# Mutating a minibinder against a putative mycobacterial anti-sigma-factor antagonist

The starting design was an 89-residue minibinder that laid its first strand alongside a strand of the target, a putative anti-sigma-factor antagonist from Mycobacteriaceae. All structures and binding effects described here were computed, with no experimental measurements behind them.

Target sequence: MCRQLATVVTVDGVIDEINLDRLTALALRFVIPEKPYILDLSHVESFATHAVSLLSAIDERCYHRDVEWALIAGEPVRRALQNCTMTFPLADSVPDAMHEFAERLEERRRLLPLLTKKTA

Starting binder sequence: QSSSSIKVRVIFFFDVEGASEEELLEEFSRLFSRIANVMGLSAEEAERLRRRMLAAARYALNSGSPYAFLPIDVDADDDEEERRRRRQR

This is the structural model for those sequences.
């Protein structure tokens, strides 16, 4: 019954033009197919508007790998997103994101027979 | 030269509820190679990770926690710092 519940990538410090590409590459490595992913930027001290490309990259990777993901945004990240037309799956905390993943999985299990009843 | 003042940590969460130590060892063996491959670990790094994963699981079982946590620092800048130090010699 032991299984990986989630992978959490946590970033502390300043995200700027010099570290953005390396950070993006590192974060993308841990998007594991079929495993929930959490990007925790709540401890990031500074986040430039162009660094939203990190979030877009994670979102695209998660979409292609069928990975549910969540973003834990601190104040600097929330501020950068105010003028962004893209939406990301925000959560308030790692425990909240994990709880939400578990609830969605349980709801899918209850709904799957109803959605496939064409064979009943 | 910009500051590399970011720290990246990857934390793996595992559900250990109701597991015996033997079940954890078997499950971690199956999951371990997948995690090590994703991280691109050397054989030495992979062995260190395996030992840390087992220690985290044992700690969780002894404390009554249903979850184990394994934080790993993955800042590749450590390799760049090591190369700079070697060049100074």
């Amino acid at each position: 019954m032991c299984r990986q519940l989630a992978t959490v990538v946590t970033v502390d410090g300043v995200i700027d033009e010099i570290n953005l590409d390396r950070l993006t590459a590192l974060a993308l490595r841990f998007v594991i197919p079929e495993k929930p992913y959490i990007l925790d930027l709540s401890h990031v001290e500074s986040f430039a508007t162009h660094a939203v490309s990190l979030l877009s990259a994670i979102d695209e990777r998660c979409y292609h790998r069928d990975v549910e993901w969540a973003l834990i945004a601190g104040e600097p990240v929330r501020r950068a997103l105010q003028n962004c037309t893209m939406t990301f799956p925000l959560a308030d905390s790692v425990p909240d994101a994990m709880h939400e993943f578990a609830e969605r999985l349980e709801e899918r299990r209850r709904l799957l027979p109803l959605l496939t009843k064409k064979t009943a | 030269q910009s500051s590399s003042s970011i720290k990246v940590r990857v934390i793996f969460f595992f559900d250990v509820e109701g597991a015996s130590e033997e079940e954890l060892l078997e499950e971690f063996s199956r999951l371990f190679s997948r995690i090590a491959n994703v991280m691109g670990l050397s054989a030495e790094e992979a062995e260190r990770l395996r030992r840390r994963m087992l220690a985290a699981a044992r700690y969780a079982l002894n404390s009554g926690s249903p979850y184990a946590f394994l934080p790993i620092d993955v800042d590749a800048d450590d390799d760049e710092e090591e190369r700079r130090r070697r060049r100074q010699r």

Binder Lys7, Arg9, Ile11, Phe13 and Asp15 made backbone hydrogen bonds along the target from Asp12 to Arg3. Between them, binder Val8, Val10 and Phe12 reached target Leu26, Phe30 and Thr7, while Phe14 met target Cys2 and Gln4. The binder's first helix added contacts with target Cys2, Arg29 and Phe30. All mutations below are in the binder.

## Design 1: Ile6→Gln, Val10→Tyr, Asp15→Leu

This design ranked lower than the start, and its placement on the target was uncertain. Ile6 had rested against target Val14, Asn19 and Leu23, Val10 against Phe30, and Asp15 beside Arg3 and Leu5. Polar glutamine may suit the first patch poorly, and tyrosine may crowd the second, but their effects could not be separated.

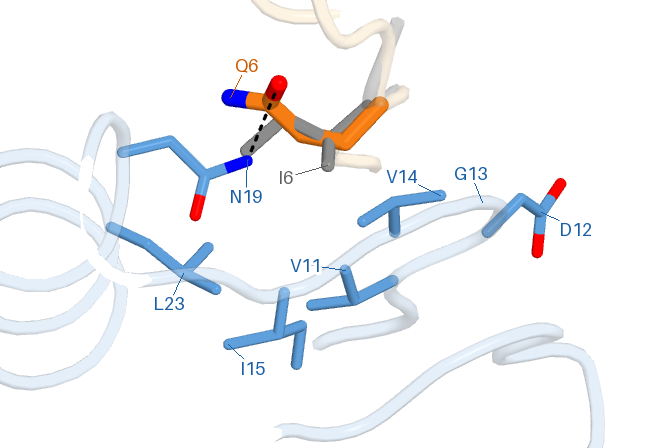
Ile6→Gln near target Val14, Asn19 and Leu23, with the old side chain gray, the new one orange and target residues blue. Here and below, any dashes link polar atoms that lie close in one sampled model; the description keeps to bonds found in a majority of the models.

## Design 2: Arg9→Asn, Val10→Gly

These mutations were predicted to be severely damaging relative to the start. No reliable binding arrangement emerged. Glycine removed the side chain that had met target Phe30, and both new residues generally form strands less readily, so the pairing at target Thr10 may have suffered too.

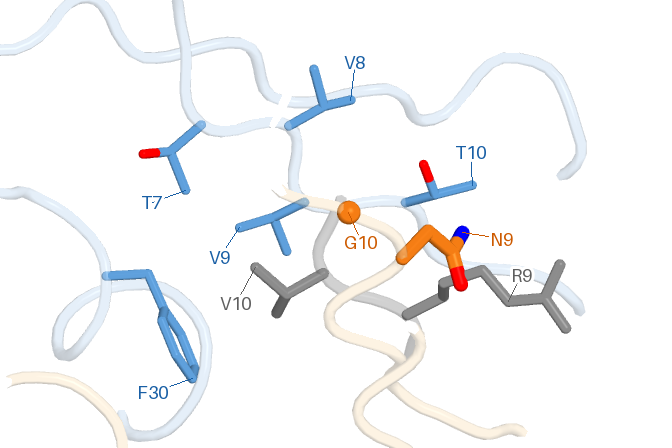
Arg9→Asn and Val10→Gly, laid onto the earlier design's pose, with target Val9, Thr10 and Phe30.

## Design 3: Ser2→Glu, Phe12→Thr

The pair was predicted to bind more weakly than the start. Glu2 lost serine's contact with target Ile18. Thr12 met target Leu5 instead of the Thr7 and Phe30 reached by phenylalanine. Binder Arg34 picked up target Ile32, but the smaller side chain at 12 plausibly left nonpolar surface uncovered.

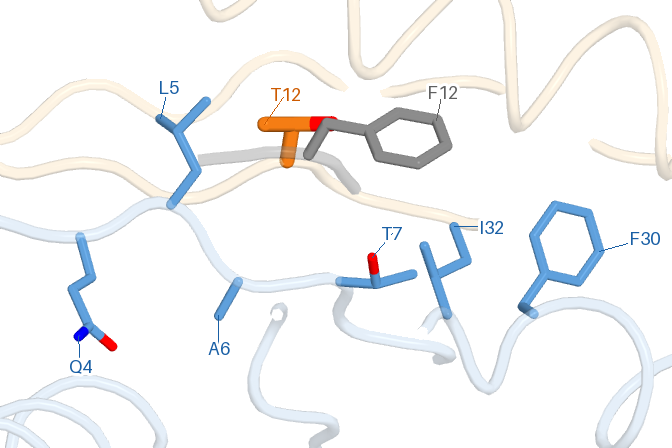
Phe12→Thr with target Leu5, Thr7, Phe30 and Ile32.

## Design 4: Phe12→Arg, Phe13→Leu, Tyr67→Phe

This combination ranked far below the start and could not be placed with confidence. Phe12 had contacted target Thr7 and Phe30, Phe13 had covered Val8, Val94 and Met98, and Tyr67 had met Leu5. A charge at 12 and a smaller group at 13 may both fit these largely nonpolar surfaces badly.

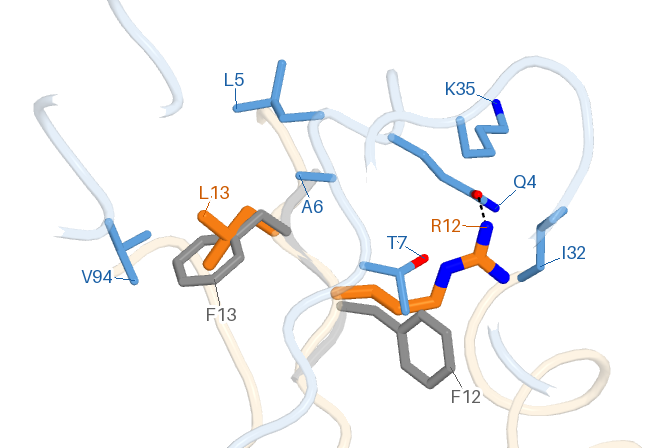
Phe13→Leu and Phe12→Arg with target Leu5, Ala6, Thr7 and Val94.

## Design 5: Arg9→Leu, Val38→Ile

This design was predicted to bind more tightly than the start and became the running best. Leu9 kept the backbone pairing with target Thr10. In the first helix, Ile38 retained valine's contacts with target Arg29 and Phe30 and added a backbone hydrogen bond to Arg29. Binder Asn37 gained one too, and Arg34 reached target Ile32. The extra carbon may have seated the helix better, though Leu9 could also have contributed.

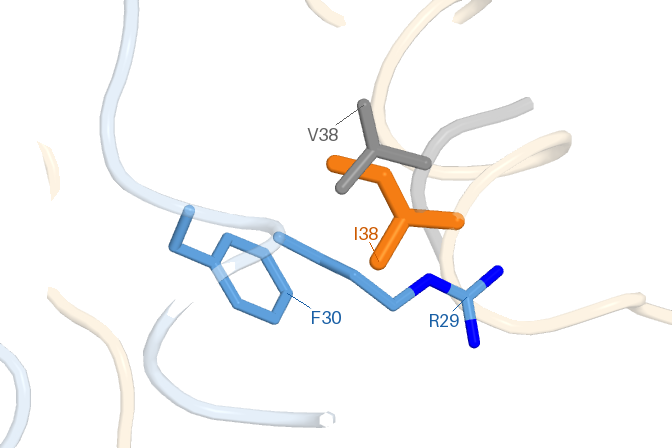
Val38→Ile with target Arg29 and Phe30, the old binder laid onto the new pose.

## Design 6: Val8→His, Ile11→Leu

Against the running best, predicted binding was much weaker. Val8 had sat against target Leu26, whereas His8 only grazed Thr10. Leu11 lost the backbone pairing with target Val8, the binder shifted, and its Phe13 lost contacts with target Leu5 and Val8. A polar ring may be unwelcome beside Leu26, and leucine lacks the β-branching that favors strands.

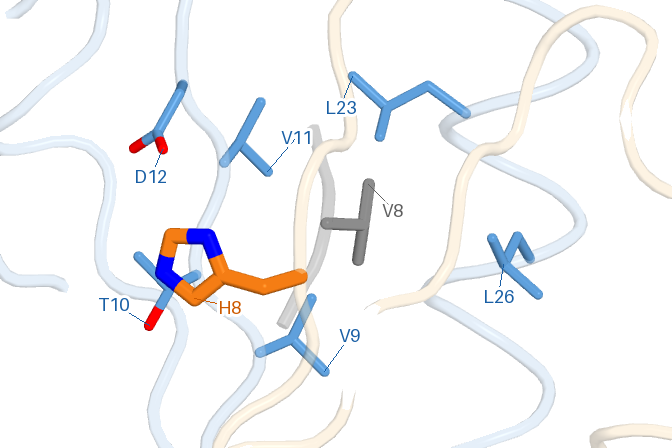
Val8→His with target Thr10, Leu23 and Leu26.

## Design 7: Phe14→Gly, Leu24→Tyr

These mutations ranked lower than the running best. Phe14 and Leu24 had both contacted target Cys2. Gly14 only brushed target Gln4 and Met98, while Tyr24 met Leu5. The binder moved, and its Phe12 left target Thr7 and Phe30. Removing the ring at 14 probably loosened this end of the strand, although the bulkier tyrosine might also have displaced it.

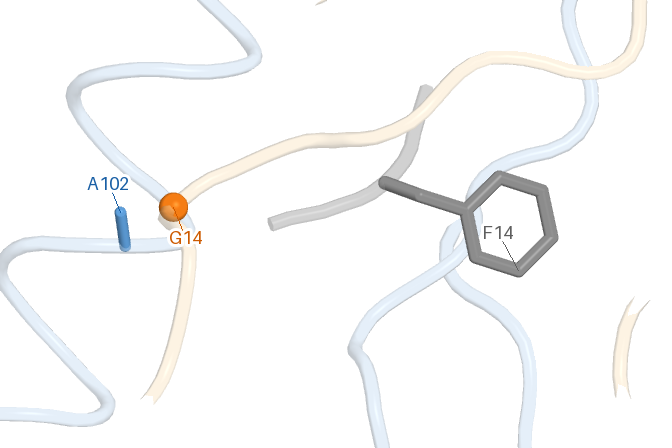
Phe14→Gly with target Ala102, the old binder laid onto the new pose.

## Design 8: Lys7→Arg, Leu9→Arg, Phe12→Pro

The three mutations were predicted to be damaging to the running best. The binder shifted, the backbone bonds from positions 7 and 9 to target Asp12 and Thr10 faded to marginal contacts, and Pro12 held no consistent contact. Proline is the likeliest cause, since it has no backbone NH and distorts strands, whereas Arg9 had paired normally in the starting design.

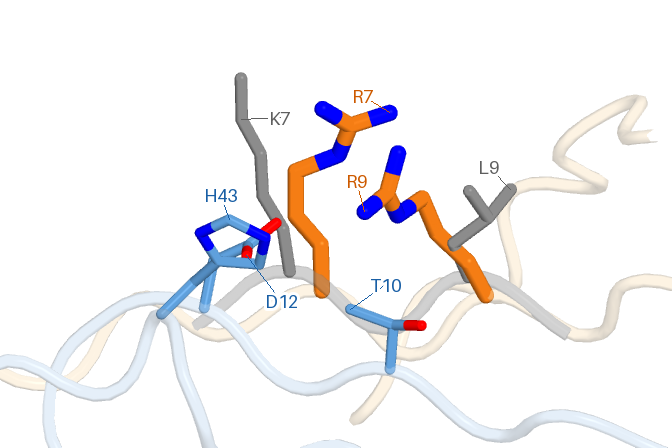
Leu9→Arg and Lys7→Arg with target Thr10, Asp12 and His43.

## Design 9: Ile11→Thr, Phe14→Leu

This design was predicted to bind more weakly than the running best. Thr11 kept the pairing with target Val8, but Leu14 contacted target Arg3 and Leu5 instead of Cys2 and Gln4. Binder Phe13 also lost its backbone bond to target Leu5. Leucine may be an incomplete substitute for the flat ring, and threonine's polarity could have added a cost.

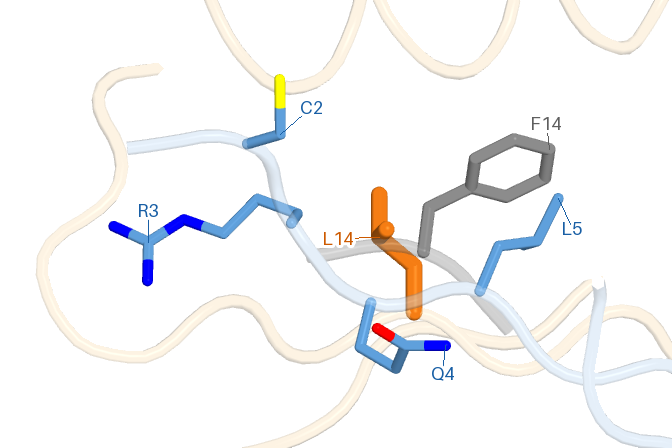
Phe14→Leu with target Cys2, Arg3, Gln4 and Leu5.

## Design 10: Asp15→Gln, Val74→Ile

Both mutations together were predicted to be tolerated, ranking about level with the running best, which was kept. Gln15 preserved the backbone bond to target Arg3 and the contact with Leu5, suggesting that aspartate's charge was dispensable. In the second strand, Ile74 met target Leu26 and Phe30 just as valine had.

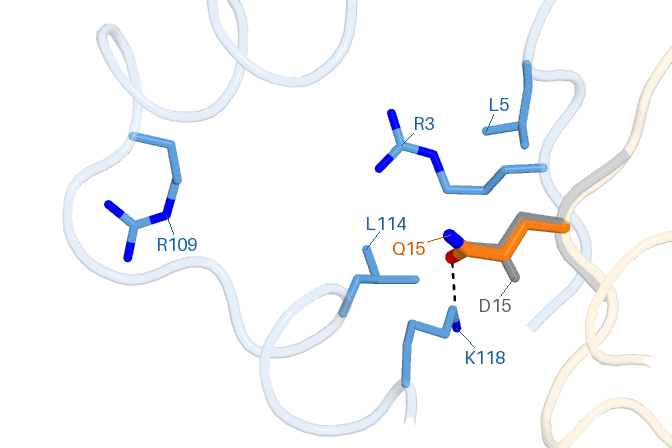
Asp15→Gln with target Arg3 and Leu5.

## Design 11: Ile11→Val, Leu24→Val

The ranking was essentially unchanged, so the running best stayed. Val11 still paired with target Val8, and Val24 still touched target Cys2. Each side chain became smaller but remained nonpolar, and position 11 kept its β-branch, which may explain the tolerance.

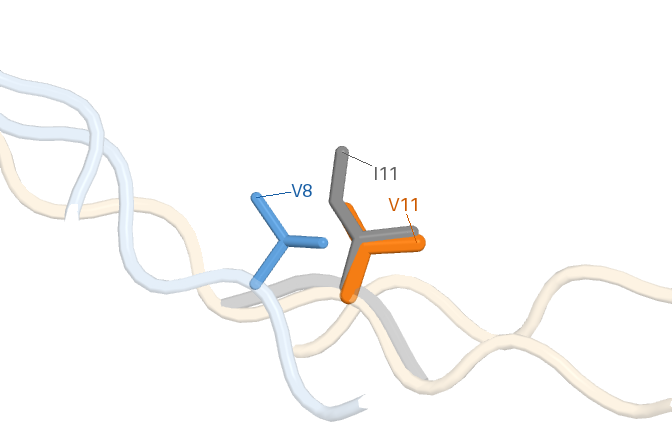
Ile11→Val with target Val8.

## Design 12: Phe12→Pro, Phe13→Tyr

This pair ranked far lower than the running best. Pro12 gave up target Thr7 and Phe30 for faint contacts with Gln4 and Ala6. Tyr13 still covered target Val8 and Met98 and bonded to Ala6, but lost the backbone bond to Leu5. Proline probably disturbed the strand, though the added hydroxyl may have mattered too.

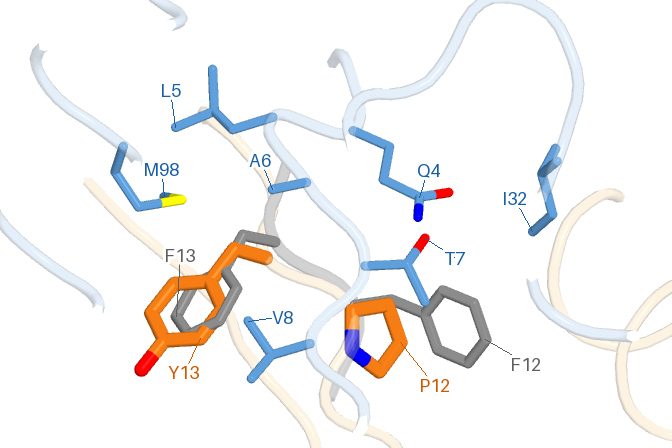
Phe13→Tyr and Phe12→Pro with target Leu5, Ala6, Thr7, Val8 and Met98.

## Design 13: Ser4→Asn, Glu23→Gln

These mutations were predicted to be roughly neutral and were not carried forward. Ser4, in the opening loop, had only skimmed target Asn19, whereas Asn4 hydrogen-bonded to Asp16. Gln23 stayed at the fringe near target Met1 and Cys2, and binder Ala76 gained a backbone bond to target Arg22. Such peripheral bonds may add little because they compete with water.

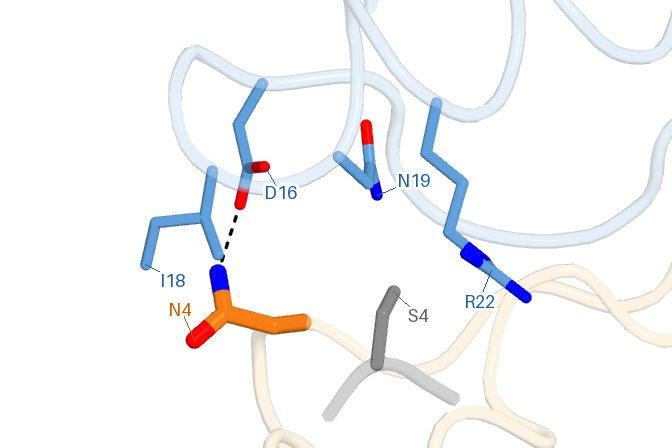
Ser4→Asn with target Asp16, Ile18, Asn19 and Arg22.

## Design 14: Leu9→Arg, Asn37→Glu, Asn62→Glu

This design was predicted to bind much more tightly than the running best and replaced it. The restored Arg9 kept the pairing with target Thr10. Glu37 lost asparagine's backbone bond to target Arg29, and position 62, in the second helix, had no lasting target contact before or after.

The gains appeared elsewhere: binder Glu17 paired with the backbone of target Met1, Phe28 met Cys2, and Ile35 met Phe30. The glutamates may have stabilized their helices, as glutamate favors helices more than asparagine does, but the mutated residues' own contacts did not explain the improvement.

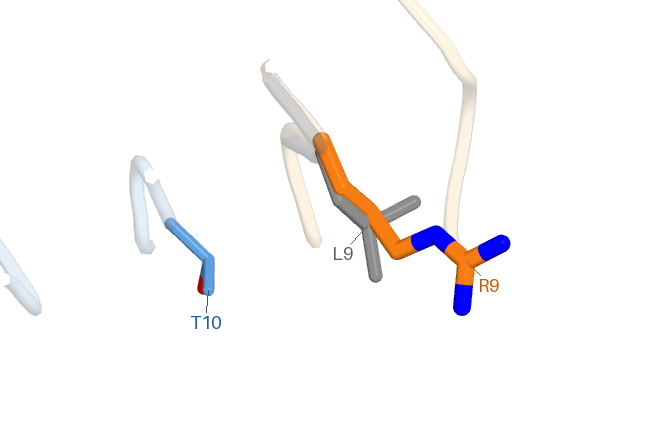
Leu9→Arg with target Thr10.

## Design 15: Lys7→Arg, Ile11→Glu, Leu24→Met

Relative to the new running best, these mutations were predicted to be highly damaging. Arg7, Glu11 and Met24 kept their contacts with target Asp12, Val8 and Cys2, respectively, and binder Arg9 even gained a salt bridge to Asp12. However, binder Glu17 lost target Met1, Phe28 lost Cys2, and Asp15 lost Leu5. A charge beside nonpolar target Val8 may have been costly despite the intact backbone pairing.

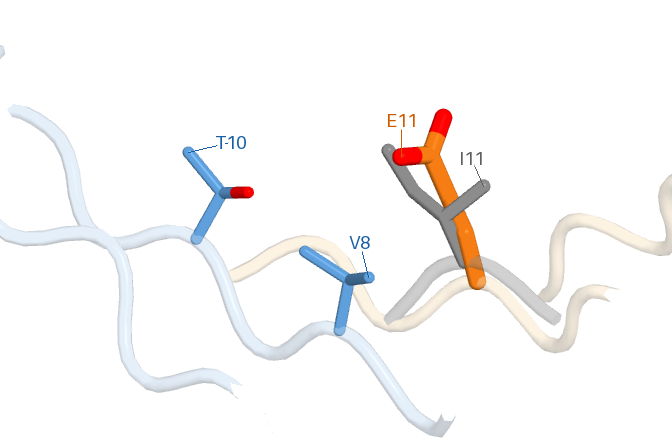
Ile11→Glu with target Val8 and Thr10.

## Design 16: Lys7→Arg, Ile11→Glu, Gln88→Leu

This design ranked far below the running best. Arg7 added a salt bridge to target Asp12, Glu11 stayed paired with target Val8, and position 88 remained without a stable target contact. Binder Phe28 and Ile35 lost target Cys2 and Phe30. The shared mutations at 7 and 11 were the natural suspects, and the salt bridge did not offset the loss.

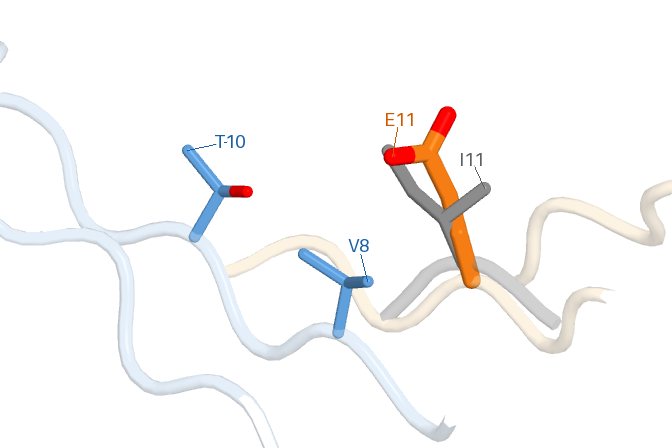
Ile11→Glu beside target Val8 and Thr10.

## Design 17: Ile11→Glu, Phe13→Tyr, Pro71→Thr

Predicted binding was much weaker than for the running best. Glu11 and Tyr13 preserved their predecessors' contacts, including those with target Val8, and position 71 had no regular contact either way. Binder Glu27 lost a salt bridge to target Lys35, and Ile35 lost target Phe30. With Lys7 unchanged here, Glu11 was the common thread of these last large drops, though it was never tried alone.

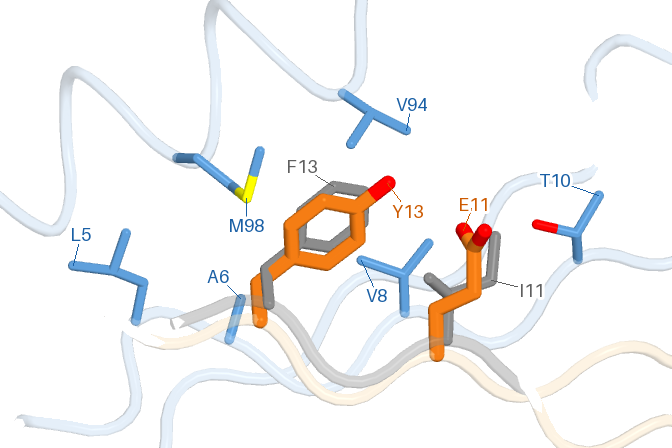
Phe13→Tyr and Ile11→Glu with target Leu5, Val8, Thr10, Val94 and Met98.

## The overall best design and what the target wants

Design 14 was best overall, ranking far above the start with a confidently modelled interface. It carried Val38→Ile, Asn37→Glu and Asn62→Glu, with position 9 back to arginine.

Final binder sequence: QSSSSIKVRVIFFFDVEGASEEELLEEFSRLFSRIAEIMGLSAEEAERLRRRMLAAARYALESGSPYAFLPIDVDADDDEEERRRRRQR

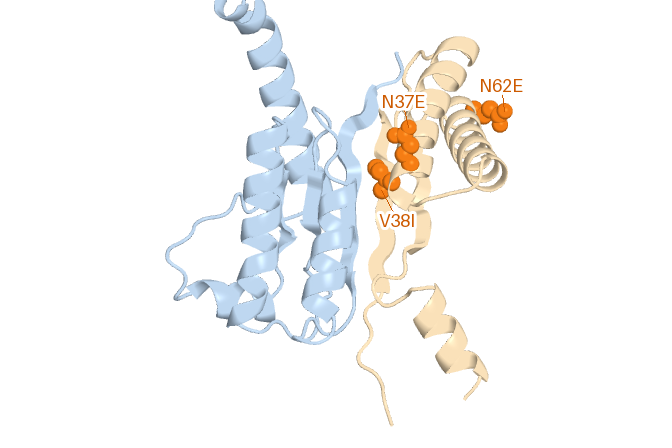
The final complex, with the target pale blue, the binder pale orange and side chains that differ from the start as orange spheres.

Mutations always came in groups, so preferences at single positions are inferences. The predictions favor an unbroken binder strand from 7 to 15, paired with the target from Asp12 to Arg3 and supplemented by binder Glu17 bonding to target Met1. Along it, they favor valine at 8 and 10 against target Leu26 and Phe30, isoleucine or valine at 11 beside target Val8, and phenylalanine at 12, 13 and 14, facing target Thr7, Val8/Met98 and Cys2/Gln4, respectively.

Around that strand, they favor nonpolar contacts: binder Ile6 at target Val14 and Leu23, Leu24 and Phe28 at Cys2, and Ile35, Ile38, Met39 and Val74 around Phe30. Glutamates at 37 and 62 accompanied the largest gain, and conservative changes at 4, 15, 23, 24 and 74 were tolerated.

The predictions argue against proline or glycine in the pairing strand, glutamate at 11, polar replacements at 6 and 8, and giving up any of the three phenylalanines. Extra hydrogen bonds or salt bridges at the edge were not enough to raise a design's rank.